A Minibinder for a Transcriptional Regulator, Substitution by Substitution

A methionine sits near the end of one helix in our target, a transcriptional regulator, offering both a flexible, greasy side chain and a backbone available for hydrogen bonding. Around it lie leucines and isoleucines, bordered by glutamates and arginines. Facing this site is a 92-residue minibinder. All structures and outcomes here are computed predictions about the interface, not measurements.

The target sequence: MRMTIGERIKIMRESERLTSLPDTAKMLGLNRDALWRYESGKTIPNAEVIEQILNNPRFEKYALWFMTGKIAPESGQIAPALAHYGQEPTDLPPSERKIG

The starting binder: HLSPIARQIKLIMKMMRALMKPGNENFTPKEKVKLLKGFQKNLKKLLKAAKKAGNKKDEKMAKDAIKESKKLIKEAKKRLKKAEKAEAKANQ

Co-folded model of the target and the binder:
Amino acid sequence: MRMTIGERIKIMRESERLTSLPDTAKMLGLNRDALWRYESGKTIPNAEVIEQILNNPRFEKYALWFMTGKIAPESGQIAPALAHYGQEPTDLPPSERKIG
Amino acid sequence: HLSPIARQIKLIMKMMRALMKPGNENFTPKEKVKLLKGFQKNLKKLLKAAKKAGNKKDEKMAKDAIKESKKLIKEAKKRLKKAEKAEAKANQ
Repeated sequence: MRMTIGERIKIMRESERLTSLPDTAKMLGLNRDALWRYESGKTIPNAEVIEQILNNPRFEKYALWFMTGKIAPESGQIAPALAHYGQEPTDLPPSERKIG
Repeated sequence: HLSPIARQIKLIMKMMRALMKPGNENFTPKEKVKLLKGFQKNLKKLLKAAKKAGNKKDEKMAKDAIKESKKLIKEAKKRLKKAEKAEAKANQ
């Protein structure tokens, strides 16, 4: 596993242009310090925290990518704009994204 | 169309199924069991919320999701046991 859970959270937040950790934590219903600890890898988020993050309308579209590194655009599941191809950069066929 | 409870159930089930996809190496077998159990706990909370709201459609959806979650957890525990056996044998 090349990308931590915390790194995935940070990528989603930054892809949404959410630069304030306190404001983002408030939006997600998380403790202010907890979000920093998750992103930095100090604390590993549990299922309840992962659900809180991915249930938010800003992030729910990344849920499949978060859990697997895969996408399903036909179902509205996409990668964050700042994704670094995670753990399978050579396995994915080229995406056709002419519309997007 | 979908209630907030129904949307949460669908998200949780999407995540639980994603954890069990073949080749998902983003989580260890032990992490998968722990996360699946946590997600199931939330499904049980959503069942209670659906009952309090009197929403029979959401209640049925939650009951069906919990049923599927039990199967997923059973399979995840089987994979964990197999992985622990292989590790123990490799350490001999």

The binder's first helix lays Leu11, Ile12, Met15, Ala18 and Leu19 across the target's Glu51, Leu54, Asn55 and that methionine, Met67. A binder loop carrying Asn24, Asn26 and Phe27 also meets Met67, while the second helix faces target Ala47, Glu48, Ile50 and Glu51. We compare each mutant with the parent, meaning the best design so far.

What does N26D do to binding? It is predicted to weaken it, so the parent stays. In the binder's loop, Asn26 rests against target Arg8 and Thr68 and hydrogen-bonds to the Met67 backbone. Aspartate trades all this for a salt bridge with that arginine, apparently too little return for placing a charge in a close-fitting spot.

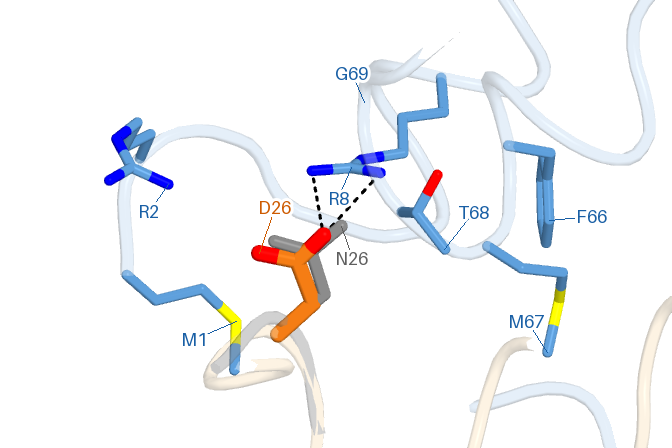
N26D, with the old side chain gray, the new one orange, and target residues including Arg8, Met67 and Thr68 blue. Here and below, any dashes link polar atoms that lie close in one sampled model; only those that persist from model to model count as bonds in the text.

Relative to the parent, would M15G be expected to raise or lower binding? Lower it sharply, the prediction says. Met15, on the binder's first helix, lies against target Glu51, Leu54 and Met67, and with glycine no reliable complex emerges. Glycine probably both empties a hydrophobic space and loosens the helix.

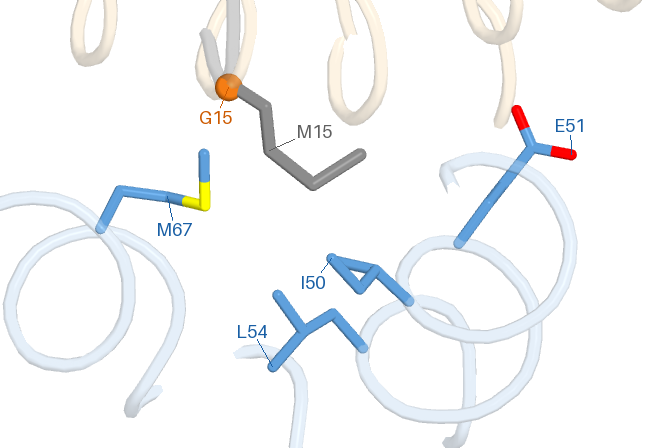
M15G laid onto the parent's pose, near target Ile50, Glu51, Leu54 and Met67.

Do I12V and K45I together make a better or a worse binder? A far worse one, by prediction. In the parent, Ile12 on the first helix touches target Glu51, and Lys45 on the second pairs with target Glu48. The mutant cannot be placed with confidence, and we cannot divide the blame between the shorter side chain and the lost charge.

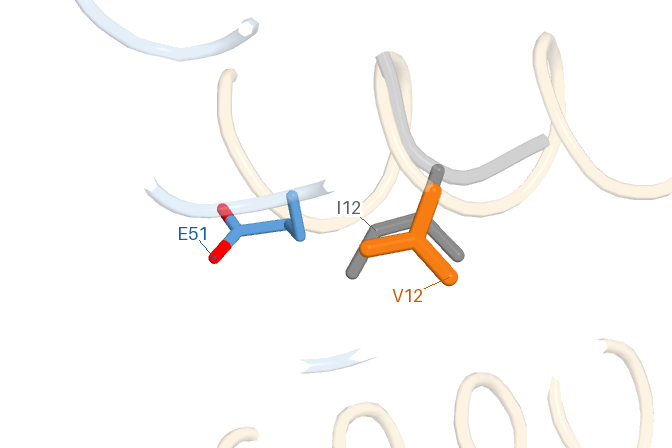
I12V beside target Glu51.

After L35P, does binding go down? Yes, predicted binding falls steeply. The binder's Leu35 covers target Ala47 and Ile50, while the mutant has no dependable docked arrangement. Proline lacks the backbone hydrogen that a helix uses, so it probably distorts the second helix.

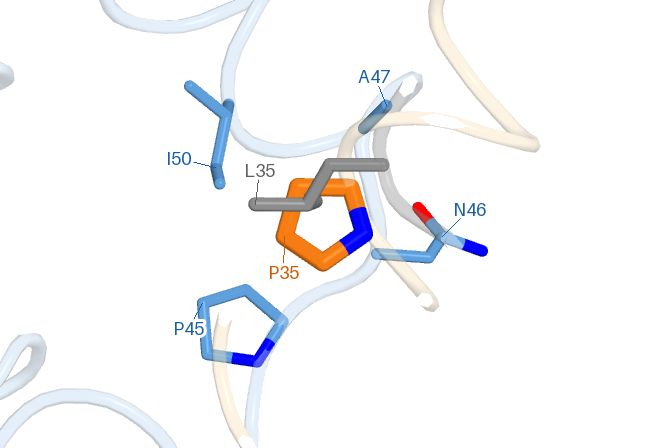
L35P near target Pro45, Asn46, Ala47 and Ile50.

What is the impact of M15F on binding strength? Computed strength is about the same, and we keep methionine. The ring meets the same target residues, Glu51, Leu54 and Met67, suggesting room for another large hydrophobe. Among the shifts elsewhere, binder Gln8 gains a hydrogen bond to target Asn55, and binder Arg7 loses its salt bridge to target Glu60.

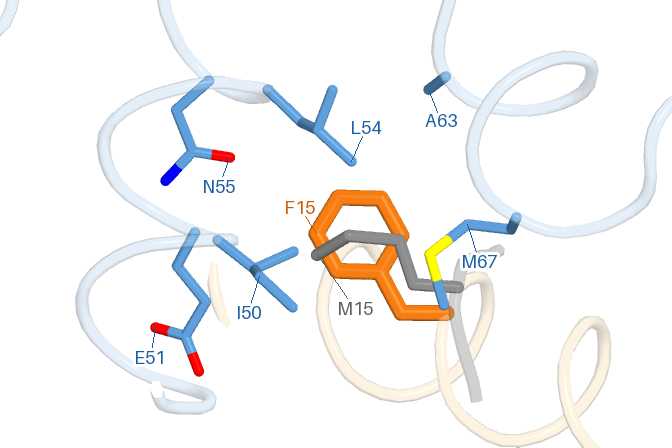
M15F among target Glu51, Leu54, Asn55 and Met67.

What does M15L do to binding? It strengthens predicted binding, and this mutant becomes the parent. Leucine keeps target Leu54 and Met67 but leaves Glu51, which binder Phe39 now touches. Binder Asn24 also reaches target Thr68, although the Arg7 salt bridge is lost. Compact and comfortable in a helix, leucine may fit this patch more neatly than methionine or phenylalanine.

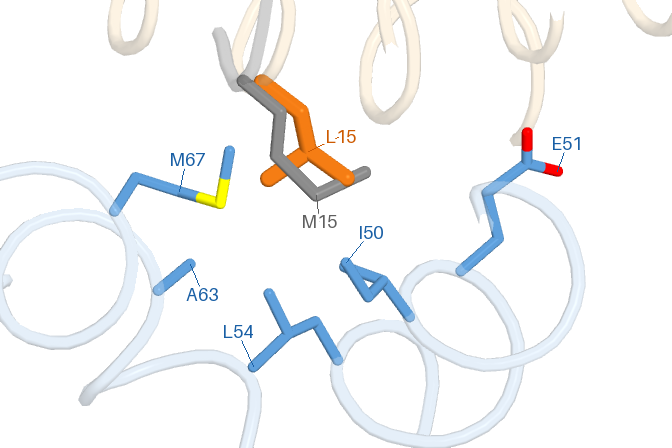
M15L among target Ile50, Glu51, Leu54 and Met67.

Would F27Y be expected to raise or lower binding? Lower it, most likely. Either ring at this loop position sits against target Ile5 and Met67, but binder Asn26 loses its packing against Met67, and binder Leu35 parts from target Asn46. The added hydroxyl may be awkward in these nonpolar surroundings.

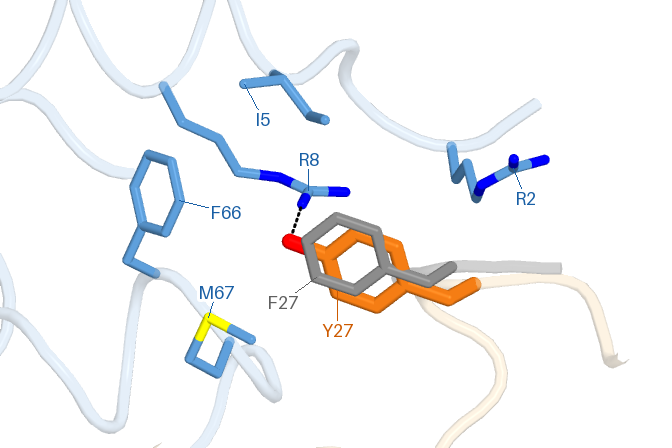
F27Y near target Ile5, Arg8, Phe66 and Met67.

Would you judge the N24W mutant a better or a worse binder? Worse, as modelled. The loop's Asn24 hydrogen-bonds to the target's Met67 backbone and touches Thr68. Tryptophan spreads over target Met3, Arg8, Trp65, Thr68 and Gly69, but gives up that bond, and binder Asn26 loses one to the target's Phe66 backbone. Broader contact seems a poor substitute for the original polar fit.

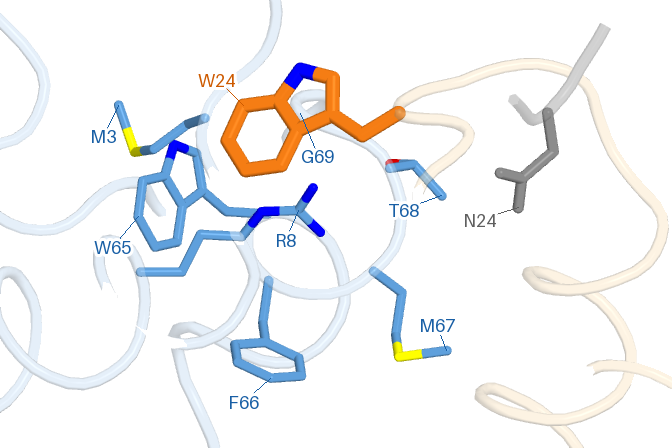
N24W, with the parent laid onto the new pose, near target Met3, Arg8, Trp65 and Thr68.

Does binding drop after A18Q? No, it is predicted to stay level, so alanine remains. Ala18, on the binder's first helix, touches target Met67. Glutamine also reaches target Leu64, with no evident benefit.

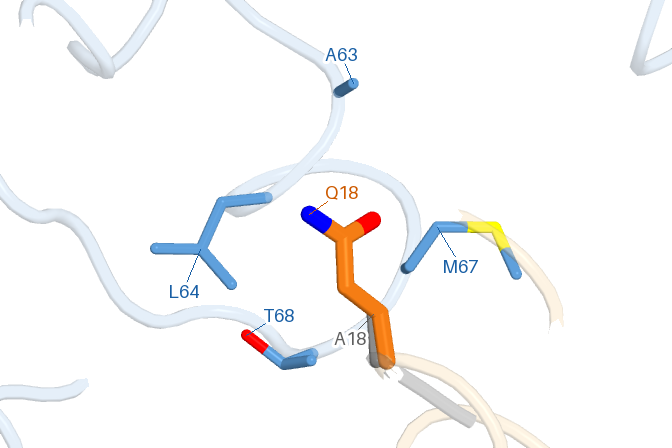
A18Q beside target Ala63, Leu64, Met67 and Thr68.

How do I12V and A18G together affect binding strength? Predicted strength decreases greatly. Both substitutions trim the first helix: Val12 scarcely reaches target Glu51, and Gly18 gives up target Met67 and only grazes Thr68. Binder Gln8 also loses its hydrogen bond to Glu51. Thinner packing and a floppier helix are plausible causes, though neither substitution is tested alone.

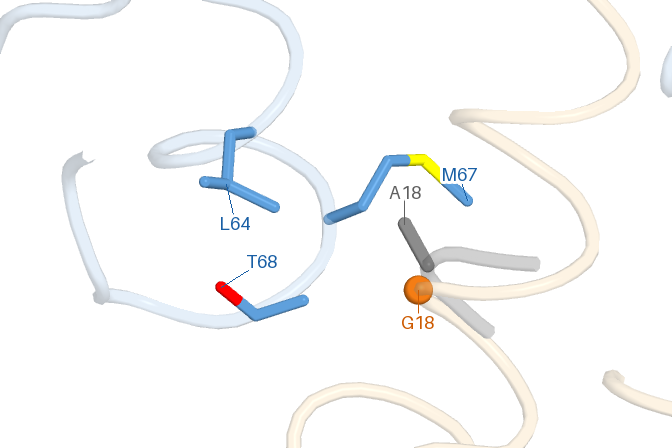
A18G beside target Leu64, Met67 and Thr68.

What do A18R and N24F do to binding? They weaken it severely in the prediction, leaving no trustworthy complex. In the parent, Ala18 meets target Met67, and Asn24 bonds to its backbone. Two bulky replacements may crowd this corner, and a phenylalanine side chain cannot supply the hydrogen bond.

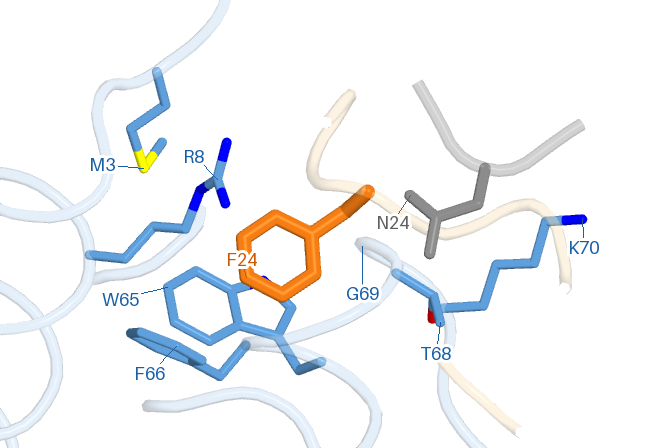
N24F laid onto the parent's pose, near target Trp65, Phe66, Thr68 and Gly69.

Is L15I with N26D predicted to raise or lower binding? Lower it, most likely, and by a lot. The parent's Leu15 contacts target Leu54 and Met67, and its Asn26 bonds to target Arg8 and Phe66. The mutant's placement is uncertain. Aspartate is already unfavorable alone, and isoleucine's branch near the backbone may add strain.

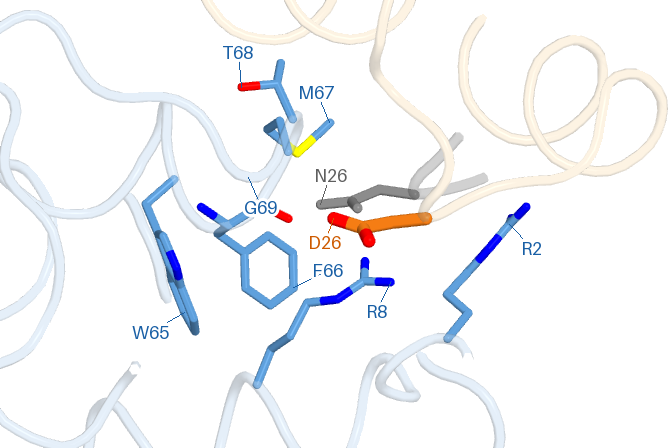
N26D laid onto the parent's pose, near target Arg8, Phe66, Met67 and Thr68.

Does P22I give us a better or a worse binder? A much worse one, as computed. The loop's Pro22 only brushes target Lys70, whereas isoleucine settles against Thr68. Yet binder Asn24 and Asn26 lose their hydrogen bonds to the target backbone at Met67 and Phe66. Proline's rigid ring probably holds the loop in shape for its neighbors.

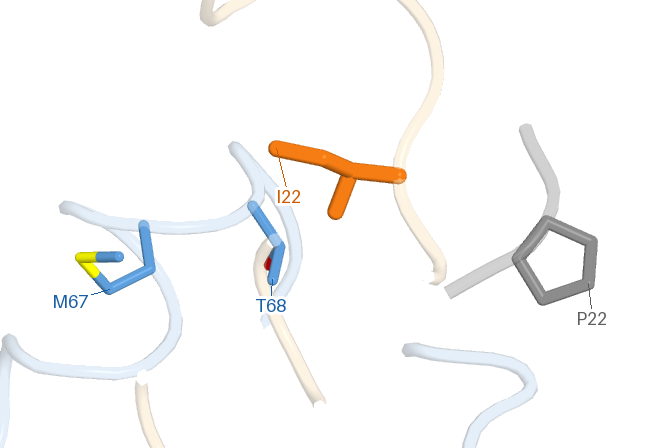
P22I, with the parent laid onto the new pose, beside target Met67 and Thr68.

After K14R, does binding fall? No, expected binding holds level, and the parent stands. Lys14, on the first helix, hardly reaches target Gln77, while arginine forms a salt bridge with target Glu60. Such pairs compete with water, which may explain the lack of gain.

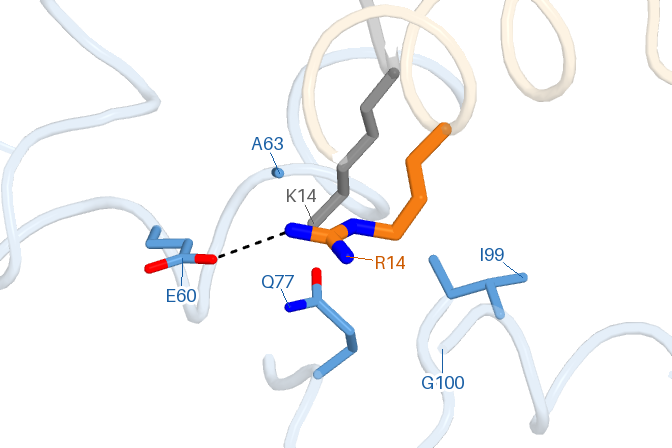
K14R near target Glu60, Ala63 and Gln77.

What is the impact of Q8R with K14F? Predicted binding strength increases, and both first-helix substitutions enter the parent. At binder position 8, a hydrogen bond to target Glu51 becomes a salt bridge. Phe14 lies against target Ala63, Leu64 and Gln77, which lysine leaves largely unused. Both changes make chemical sense, but we cannot credit either separately.

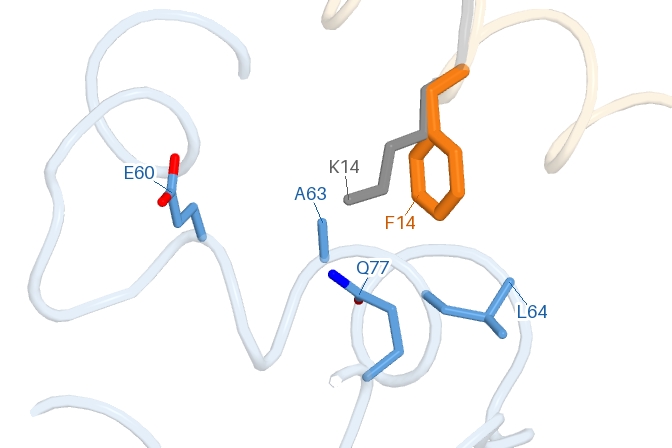
K14F near target Glu60, Ala63, Leu64 and Gln77.

Relative to this parent, would N42L be expected to raise or lower binding? Raise it, the prediction says, and we carry the substitution forward. On the second helix, Asn42 hydrogen-bonds to target Glu51, whereas leucine nestles against Glu48 and Glu51. Glutamates have nonpolar stems, and covering them, along with leucine's preference for helices, may outweigh the lost bond.

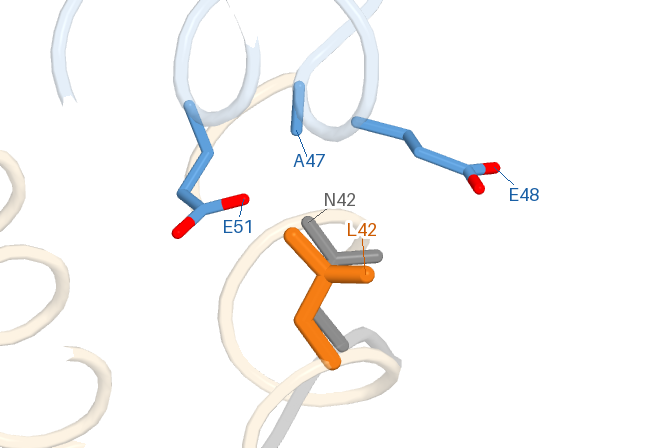
N42L beside target Ala47, Glu48 and Glu51.

What does F27W do to binding? Nothing notable is predicted, so phenylalanine stays. Tryptophan keeps target Ile5 and Met67, adds Phe66 and bonds to the Met67 backbone. Meanwhile binder Asn26 loses hydrogen bonds to target Arg8, Phe66 and Met67, so gains and losses may cancel.

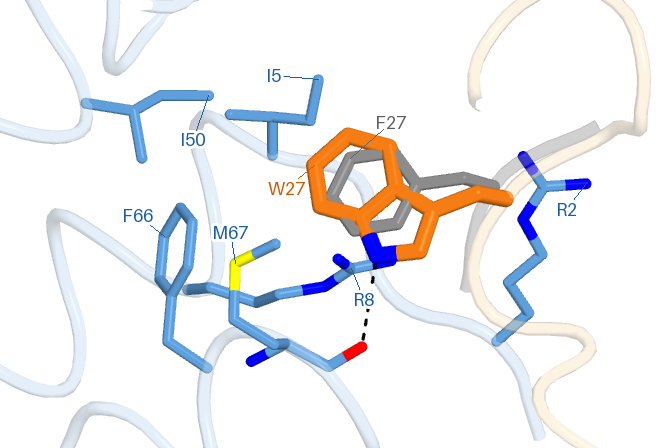
F27W near target Ile5, Arg8, Phe66 and Met67.

Is the binder better or worse with F14A and L35Y? Neither; it is modelled as comparable, and the parent is retained. Alanine abandons target Ala63, Leu64 and Gln77. Tyrosine keeps target Ala47 and Ile50, adds Ile5 and Asn46, and bonds to the Pro45 backbone. A gain on one helix may offset a loss on the other, or both effects may be small.

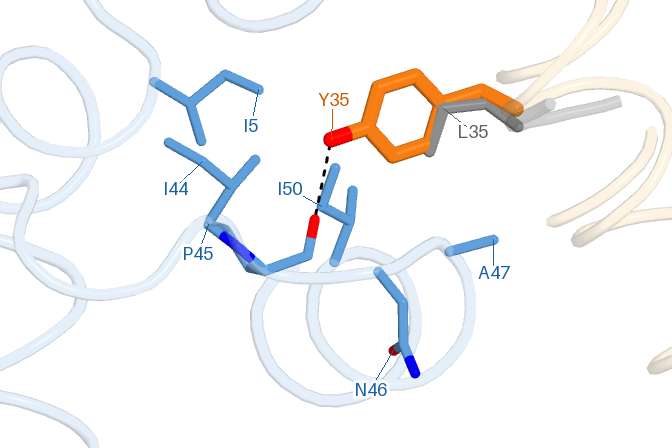
L35Y near target Ile5, Pro45, Asn46, Ala47 and Ile50.

Does binding go down with N26M? No, it stays level in the prediction, and asparagine remains. Methionine forfeits the hydrogen bonds to the target's Phe66 and Met67 backbone but stretches across target Arg8, Met67, Thr68, Gly69 and Tyr85. Broad, uncharged packing can apparently replace polar bonds here.

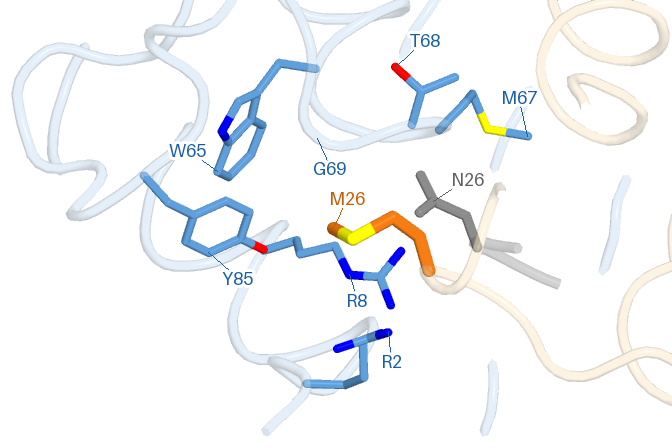
N26M near target Arg8, Met67, Thr68, Gly69 and Tyr85.

The best design in the series carries Q8R, K14F, M15L and N42L. Its interface is modelled with confidence, and it is predicted to bind far better than the start.

Its sequence: HLSPIARRIKLIMFLMRALMKPGNENFTPKEKVKLLKGFQKLLKKLLKAAKKAGNKKDEKMAKDAIKESKKLIKEAKKRLKKAEKAEAKANQ

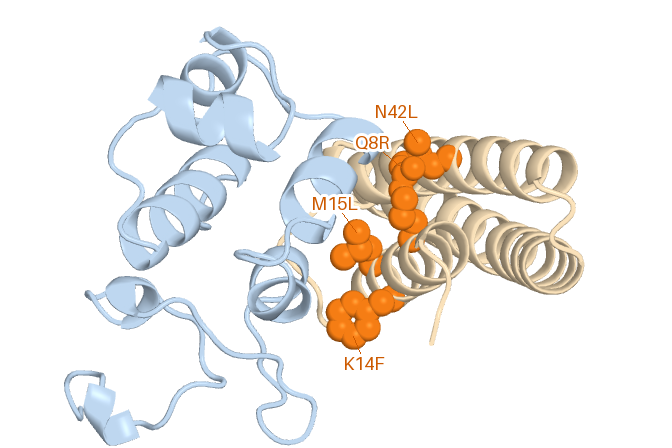
The final complex, with the target pale blue, the binder pale orange, and side chains that differ from the start as orange spheres.

So what does this target want? The predictions favor a hydrophobic face on the binder's first helix, formed by Leu11, Ile12, Leu15, Ala18 and Leu19, over target Glu51, Leu54 and Met67, with leucine the best residue tried at 15. They favor binder Arg8 and Phe14 as a pair, facing target Glu51 and Leu64 respectively. On the second helix, the preferred design sets Leu35 and Phe39 against target Ala47, and Leu42 against the glutamates.

In the binder's loop, the predictions favor proline at 22, a hydrogen-bonding asparagine at 24, uncharged asparagine or methionine at 26, and phenylalanine or tryptophan at 27. They argue against glycine or proline on the contacting helix faces, aromatics at 24, aspartate at 26 and tyrosine at 27, and against assuming that an added contact is worth disturbing the loop around the target's Met67.